User: The target is a DUF5640 domain-containing protein from Bacilli.
Target sequence: MSCFAFFTIFLLTACGASTQDNLQSQKWNVVATNGEAYTASFGQDTITFTFAGISMGFSYSIDGDVLTMERQDSDEGPISFNIEKNSDEYTFTAQTEDVKDQYGDLTLSEAK
Starting nanobody, numbered sequentially: EVQLVESGGGLVQAGGSLRLSCVASGINSRLRFAAWYRQPPGNERDWVATIADDLTGYADSVKGRFTVSRDNAKNTLYLQMNSLEPEDTATYYCWDNRRRIWGQGTLVTVSS

The predicted pose of the binder on its target:
Amino acid sequence: MSCFAFFTIFLLTACGASTQDNLQSQKWNVVATNGEAYTASFGQDTITFTFAGISMGFSYSIDGDVLTMERQDSDEGPISFNIEKNSDEYTFTAQTEDVKDQYGDLTLSEAK
Amino acid sequence: EVQLVESGGGLVQAGGSLRLSCVASGINSRLRFAAWYRQPPGNERDWVATIADDLTGYADSVKGRFTVSRDNAKNTLYLQMNSLEPEDTATYYCWDNRRRIWGQGTLVTVSS
Repeated sequence: MSCFAFFTIFLLTACGASTQDNLQSQKWNVVATNGEAYTASFGQDTITFTFAGISMGFSYSIDGDVLTMERQDSDEGPISFNIEKNSDEYTFTAQTEDVKDQYGDLTLSEAK
Repeated sequence: EVQLVESGGGLVQAGGSLRLSCVASGINSRLRFAAWYRQPPGNERDWVATIADDLTGYADSVKGRFTVSRDNAKNTLYLQMNSLEPEDTATYYCWDNRRRIWGQGTLVTVSS
């Protein structure tokens, strides 16, 4: 039993679980670089984005620093963002130009 | 620069109908996530109806009587209001979520 293997296991689980746990712990105000704004709530396997009486559900998973999500009511395929934490905020940076054009980069701040 | 202009308000008897329009003008003026709100005299602005891409939603008080729709070719949001009641009396505002702007409003007065 080597210290390296134990350390590697801890790093993998801590990174993914810590980010998802923090996102799940509260609601978020979301502002996109395309100008759209809404709120987000992270469940166990679904993100709910809310705008003016409308809720849009996305299935999601987080692997390391990558969030992948897929709109539940659309033929649209999965889309991915790179996650970066800055103090009390998260930045989701679109991984592809198509995702950036459609969704923008997202900034998540604590909802009050 | 985008501007929203509501029109179609006026005086109508209870049981009547009106169709409101909200025309978005300016460079890159397409409406994607947009909503109707109303402000009754002396009250706060209340949500009425939302269109978000292919989704629509309505406040309980107007469900079945009001229909929101959009004409993308004309950059115009519509609110069809049927079976109007005196409680529908308000200034109606259009909201563009991407730009976070309001129109100037159109007054609807429903008399008994």

Advisor: All structures and binding effects here are computed predictions, not measurements.

User: What does L55->I/R100->T do to the nanobody? L55 in CDR2 packs against target I54, and R100 in CDR3 hydrogen-bonds to the target's G35 backbone.

Advisor: It ranks about the same, so the start remains the working design. I55 rests on target M56, T100 makes no lasting contact, and binder N97 and R98 lose hydrogen bonds to target E36. New packing by binder A52 and W95 may compensate.

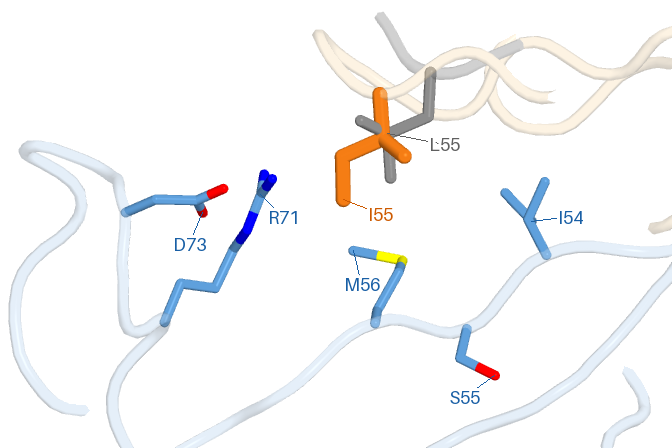
L55->I near target I54 and M56, with old side chains gray, new ones orange and target residues blue. Only one of the repeated predictions is pictured each time, with dashes for its possible hydrogen bonds; a bond that most other predictions lack is treated as absent in the text.

User: What about N97->Q/R100->K? N97 in CDR3 packs on target F51 and hydrogen-bonds to E36 and the A37 backbone, while R100 bonds to G35.

Advisor: This ranks far worse, with no reliable binding mode predicted. Glutamine's extra carbon may misplace the amide, though the paired substitutions share the blame.

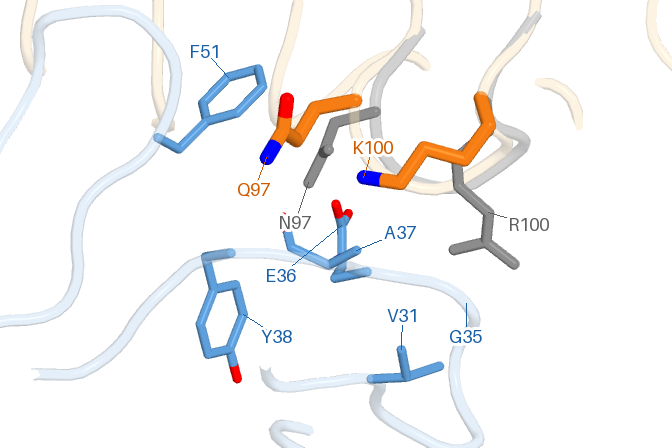
N97->Q/R100->K overlaid on the earlier pose, near target G35, E36, A37 and F51.

User: And L55->D/G57->I? Both CDR2 residues meet target I54, G57 only faintly.

Advisor: The design ranks far worse and has no dependable placement. A charge may suit this hydrophobic patch poorly, or isoleucine may crowd the space glycine leaves.

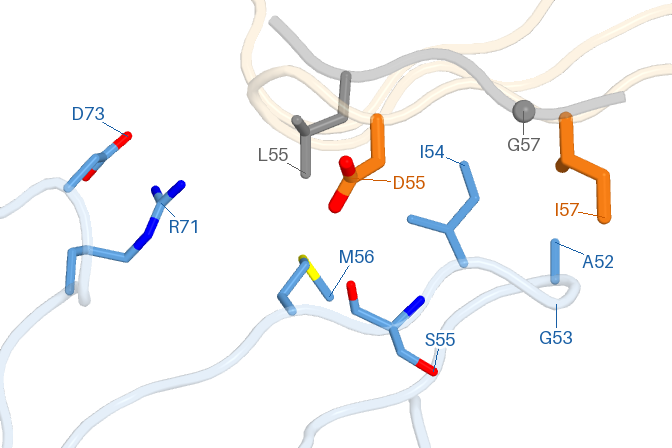
L55->D/G57->I near target I54 and M56.

User: How does R100->K fare alone, at the hydrogen bond to target G35?

Advisor: It ranks worse, and its pose is uncertain. Lysine keeps the charge, so arginine's reach or broad guanidinium group may matter.

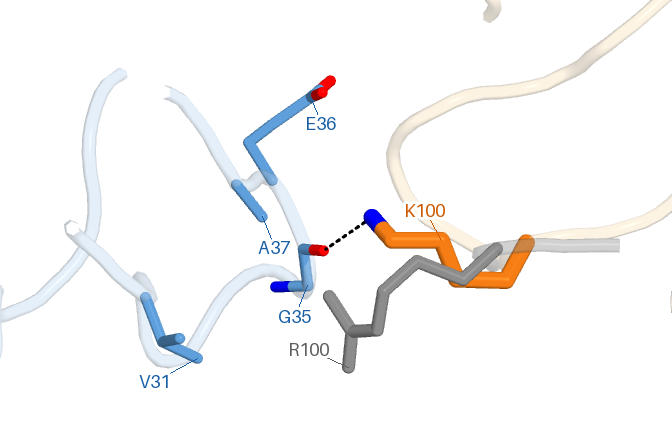
R100->K near target G35 and E36.

User: Consider A35->N/L55->W. A35 in CDR1 grazes target A52, and L55 lies against target I54.

Advisor: The pair ranks far worse, without a convincing complex. Both side chains grow, so crowding at either site is plausible.

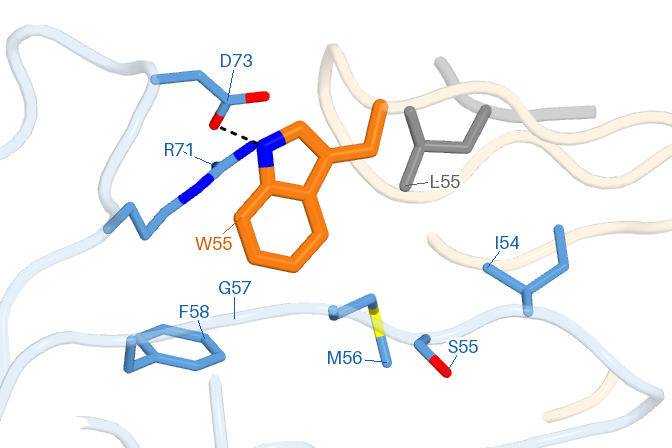
L55->W near target I54, M56 and F58.

User: What happens with L55->R/G57->N, at the CDR2 positions facing target I54?

Advisor: It ranks far worse, and the prediction settles on no clear pose. Polar groups may be unwelcome beside isoleucine, or the loop may need its glycine.

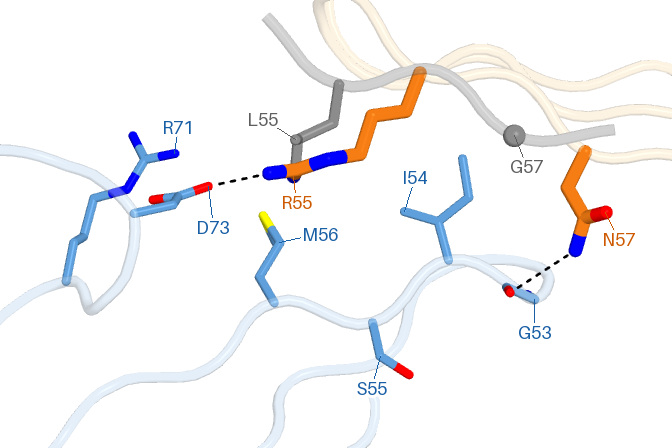
L55->R/G57->N near target I54, M56 and R71.

User: What about Y58->A? This CDR2 tyrosine has no persistent target contact.

Advisor: It ranks better and becomes the working design. A58 makes no lasting contact either, so contacts don't explain the gain; removing the ring might let the loop settle differently.

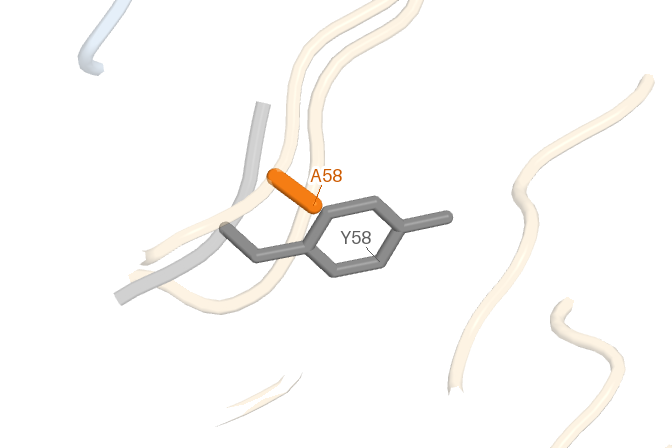
Y58->A, with no target residue close enough to draw.

User: And N97->W, replacing the asparagine that touches target E36, A37 and F51?

Advisor: That ranks far worse, with no credible docking predicted. The large indole probably cannot fit where the small amide makes its hydrogen bonds.

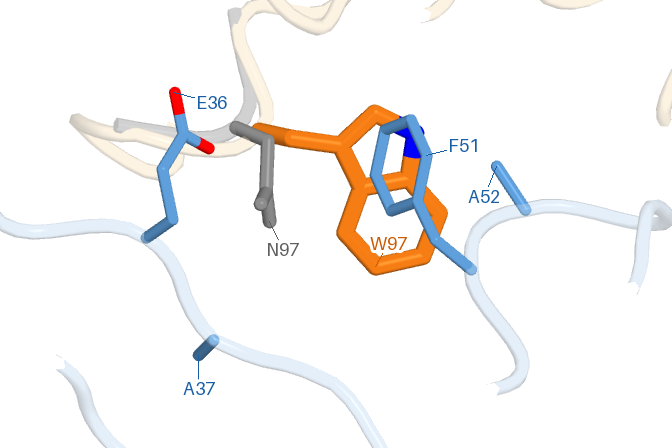
N97->W overlaid on the earlier pose, near target E36, A37 and F51.

User: How about L55->Y/N97->W? L55 now packs on target M56, and N97 still meets E36, A37 and F51.

Advisor: Again the design ranks far worse and lacks a trustworthy pose. N97->W alone has that effect, so this says little about tyrosine.

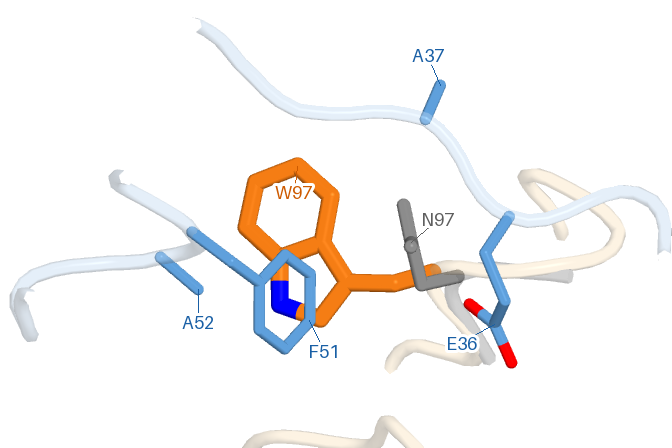
N97->W overlaid on the earlier pose, beside target E36, A37 and F51.

User: What does R30->N/R100->K do? R30 in CDR1 has no steady partner, and R100 bonds to the target's G35 backbone.

Advisor: The ranking is essentially unchanged, and the working design stays. K100 keeps that bond, N30 has no regular contact, and binder D53 gains a salt bridge to target R71. Small effects may be cancelling.

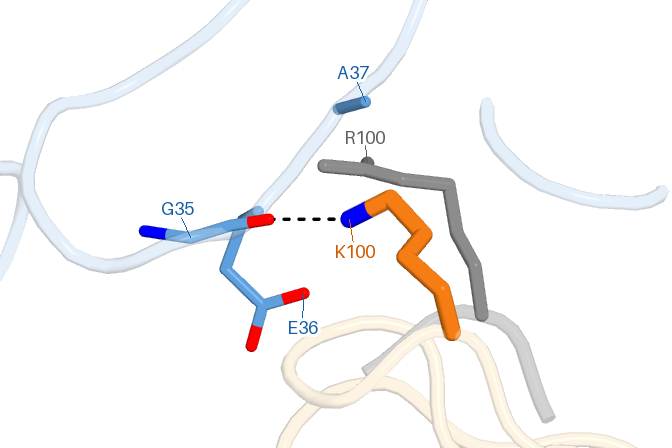
R100->K beside target G35, E36 and A37.

User: And R100->K by itself on the Y58->A background, at the same G35 contact?

Advisor: It ranks worse. The hydrogen bond survives, but binder W95 loses its packing on target F51, and R98 its packing on E36. Arginine may help seat CDR3, and the comparison suggests that R30->N offsets lysine's cost.

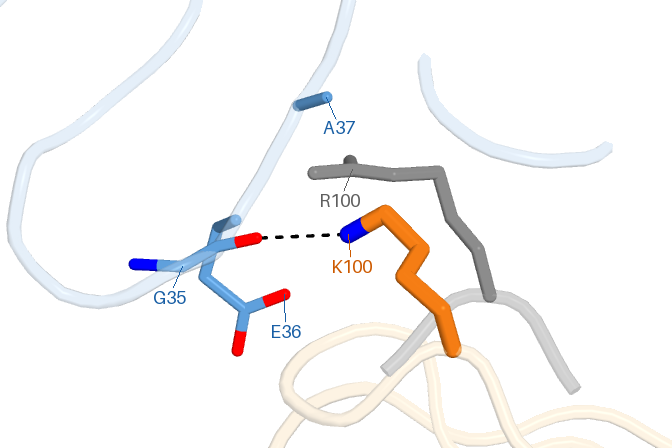
R100->K with target G35, E36 and A37.

User: What about R32->L? This CDR1 arginine hydrogen-bonds to the target's Q102 backbone.

Advisor: The design ranks worse. L32 only brushes target E36, although binder D53 gains a salt bridge to R71. Leucine cannot donate a side-chain hydrogen bond and probably suits these acidic surroundings less well.

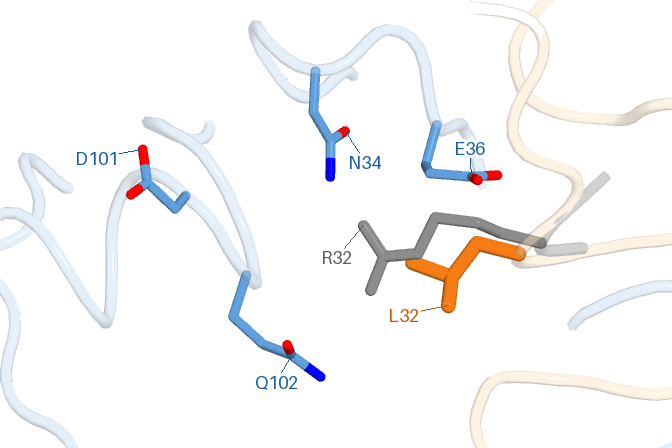
R32->L near target E36, D101 and Q102.

User: Take F33->H/N97->M. F33 in CDR1 packs on target E36 and F51, and N97 touches both, plus A37.

Advisor: This ranks far worse, leaving the binding mode unresolved. Histidine makes a packing position more polar and methionine removes the amide; either could be responsible.

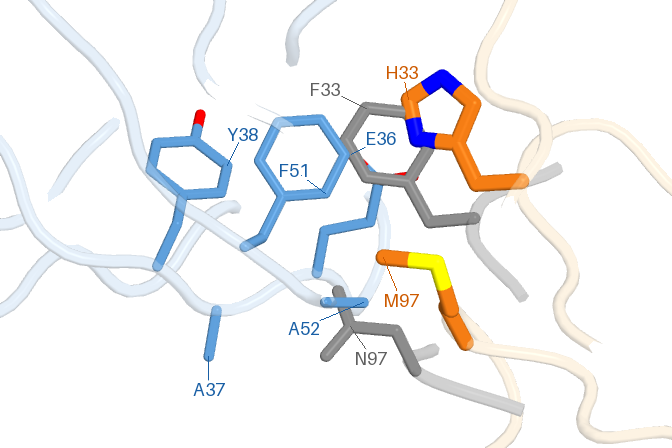
F33->H/N97->M near target E36, Y38 and F51.

User: How does N28->D/F33->L fare? N28 in CDR1 has no stable contact, while F33 rests on target E36 and F51.

Advisor: It ranks better, and both substitutions enter the working design. L33 packs on target Y38 as well as E36 and F51, while D28 has no steady partner. Binder R32 trades its Q102 bond for a salt bridge to E36, and N97 and R98 lose their hydrogen bonds to E36. Leucine may fit beside the target's aromatic rings more snugly, but its contribution isn't isolated.

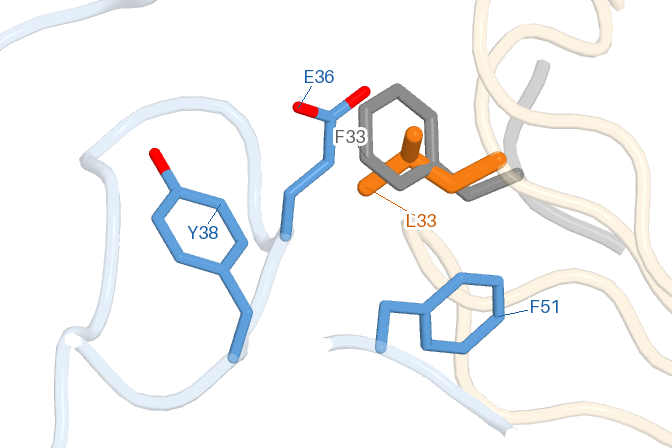
F33->L near target E36, Y38 and F51.

User: And R30->F/D53->I? R30 now skims target D101, and D53 in CDR2 packs on target M56.

Advisor: This ranks better and is carried forward as the working design. I53 also packs on M56, and F30 has no lasting contact. A hydrocarbon side chain plausibly suits methionine better than a carboxylate does, though F30 could help indirectly.

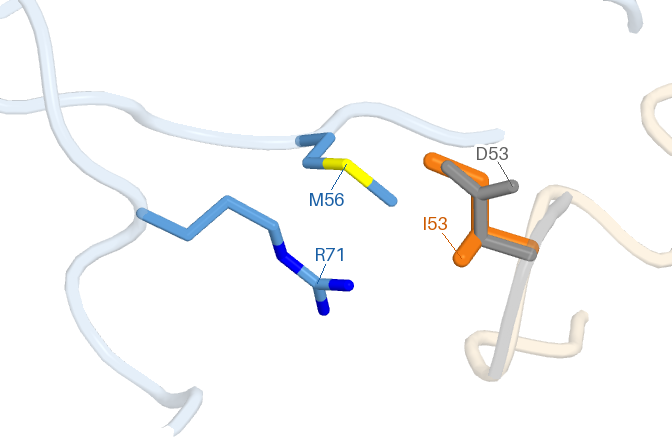
D53->I near target M56 and R71.

User: What about T50->E/G57->V? T50 in CDR2 packs on target F51, A52 and I54 and hydrogen-bonds to the A52 backbone; G57 grazes I54.

Advisor: The pair ranks far worse, with no well-defined complex. Glutamate may bury a charge in a tight site, and valine may strain or crowd the glycine position.

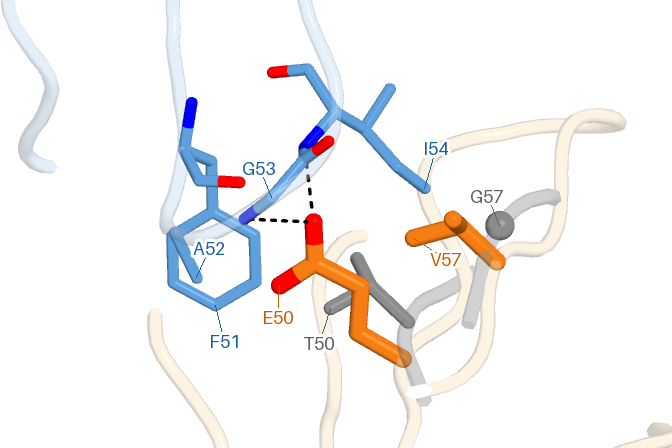
T50->E/G57->V near target F51, A52 and I54.

User: What does I51->V do? This CDR2 residue has only marginal contact with target F51.

Advisor: It ranks about level, so the working design keeps I51. Valine makes the same faint contact, suggesting that the missing carbon contributes little.

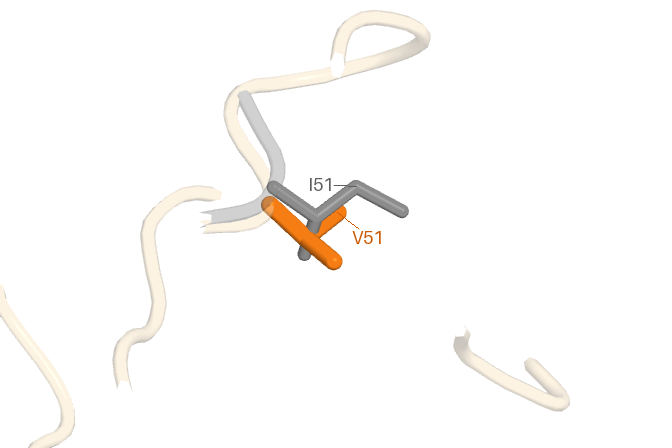
I51->V, with no target residue close enough to draw.

User: And T50->I/L55->Y? T50 sits against target F51, A52 and I54 with its hydrogen bond to A52, and L55 lies on M56.

Advisor: The design ranks far worse and cannot be placed reliably. Losing threonine's hydroxyl or adding bulk at either position could explain it.

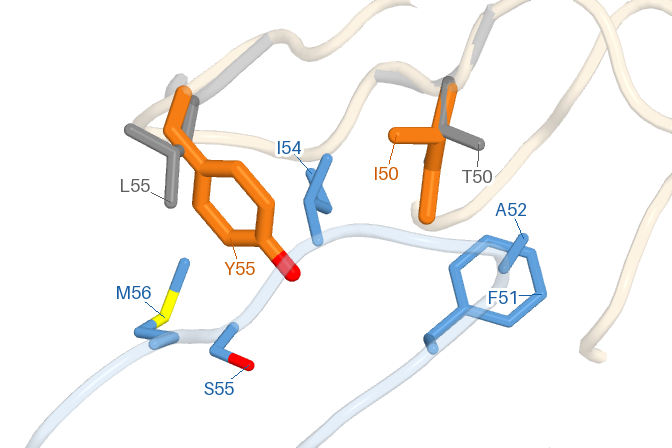
T50->I/L55->Y overlaid on the earlier pose, near target F51, A52, I54 and M56.

User: How about R100->Y, at the hydrogen bond to the target's G35 backbone?

Advisor: It ranks worse. Y100 keeps the bond and adds packing on target A37, so contacts don't explain the drop. Positive charge near target E36 may help, though lysine's results suggest that charge alone is insufficient.

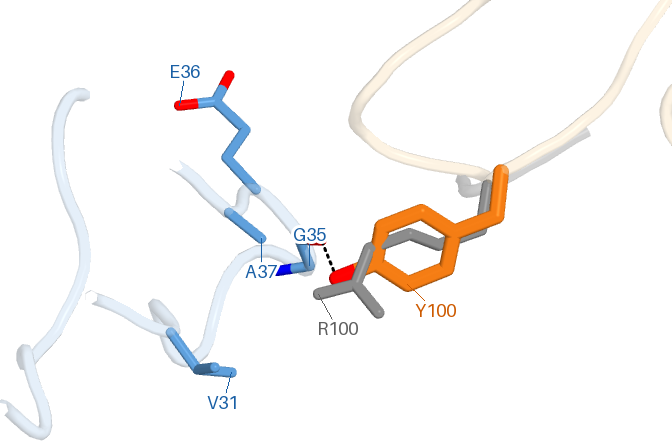
R100->Y near target G35, E36 and A37.

User: Which design is best overall?

Advisor: The working design with N28->D/R30->F/F33->L/D53->I/Y58->A ranks far better than the start, with moderate confidence in its predicted interface.
Its sequence: EVQLVESGGGLVQAGGSLRLSCVASGIDSFLRLAAWYRQPPGNERDWVATIAIDLTGAADSVKGRFTVSRDNAKNTLYLQMNSLEPEDTATYYCWDNRRRIWGQGTLVTVSS

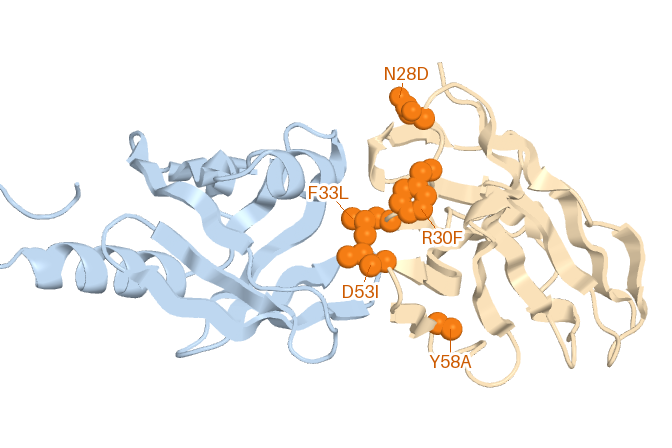
The final complex, with the target pale blue, the binder pale orange and substituted side chains as orange spheres.

User: What does this target want from a binder?

Advisor: The predictions favor aliphatic side chains on its hydrophobic strands: binder L33 against target Y38 and F51, and I53 and L55 against M56, with W95 also packing on F51. Binder T50 and framework W47 grip the target's A52 loop through packing and backbone hydrogen bonds, and N97 supplies a compact amide beside A37.

Charge is favored around that core. Binder R32 and R98 pair with target E36, R32 also reaches the Q102 backbone, D54 pairs with R71, and R100 bonds to G35. Alanine is favored over tyrosine at binder position 58, for unclear reasons.

The predictions argue against enlarging binder N97 or replacing R32 or R100. Designs that replace T50 or G57, or put charged or aromatic residues at 55, also rank far worse, though those substitutions appear only in pairs.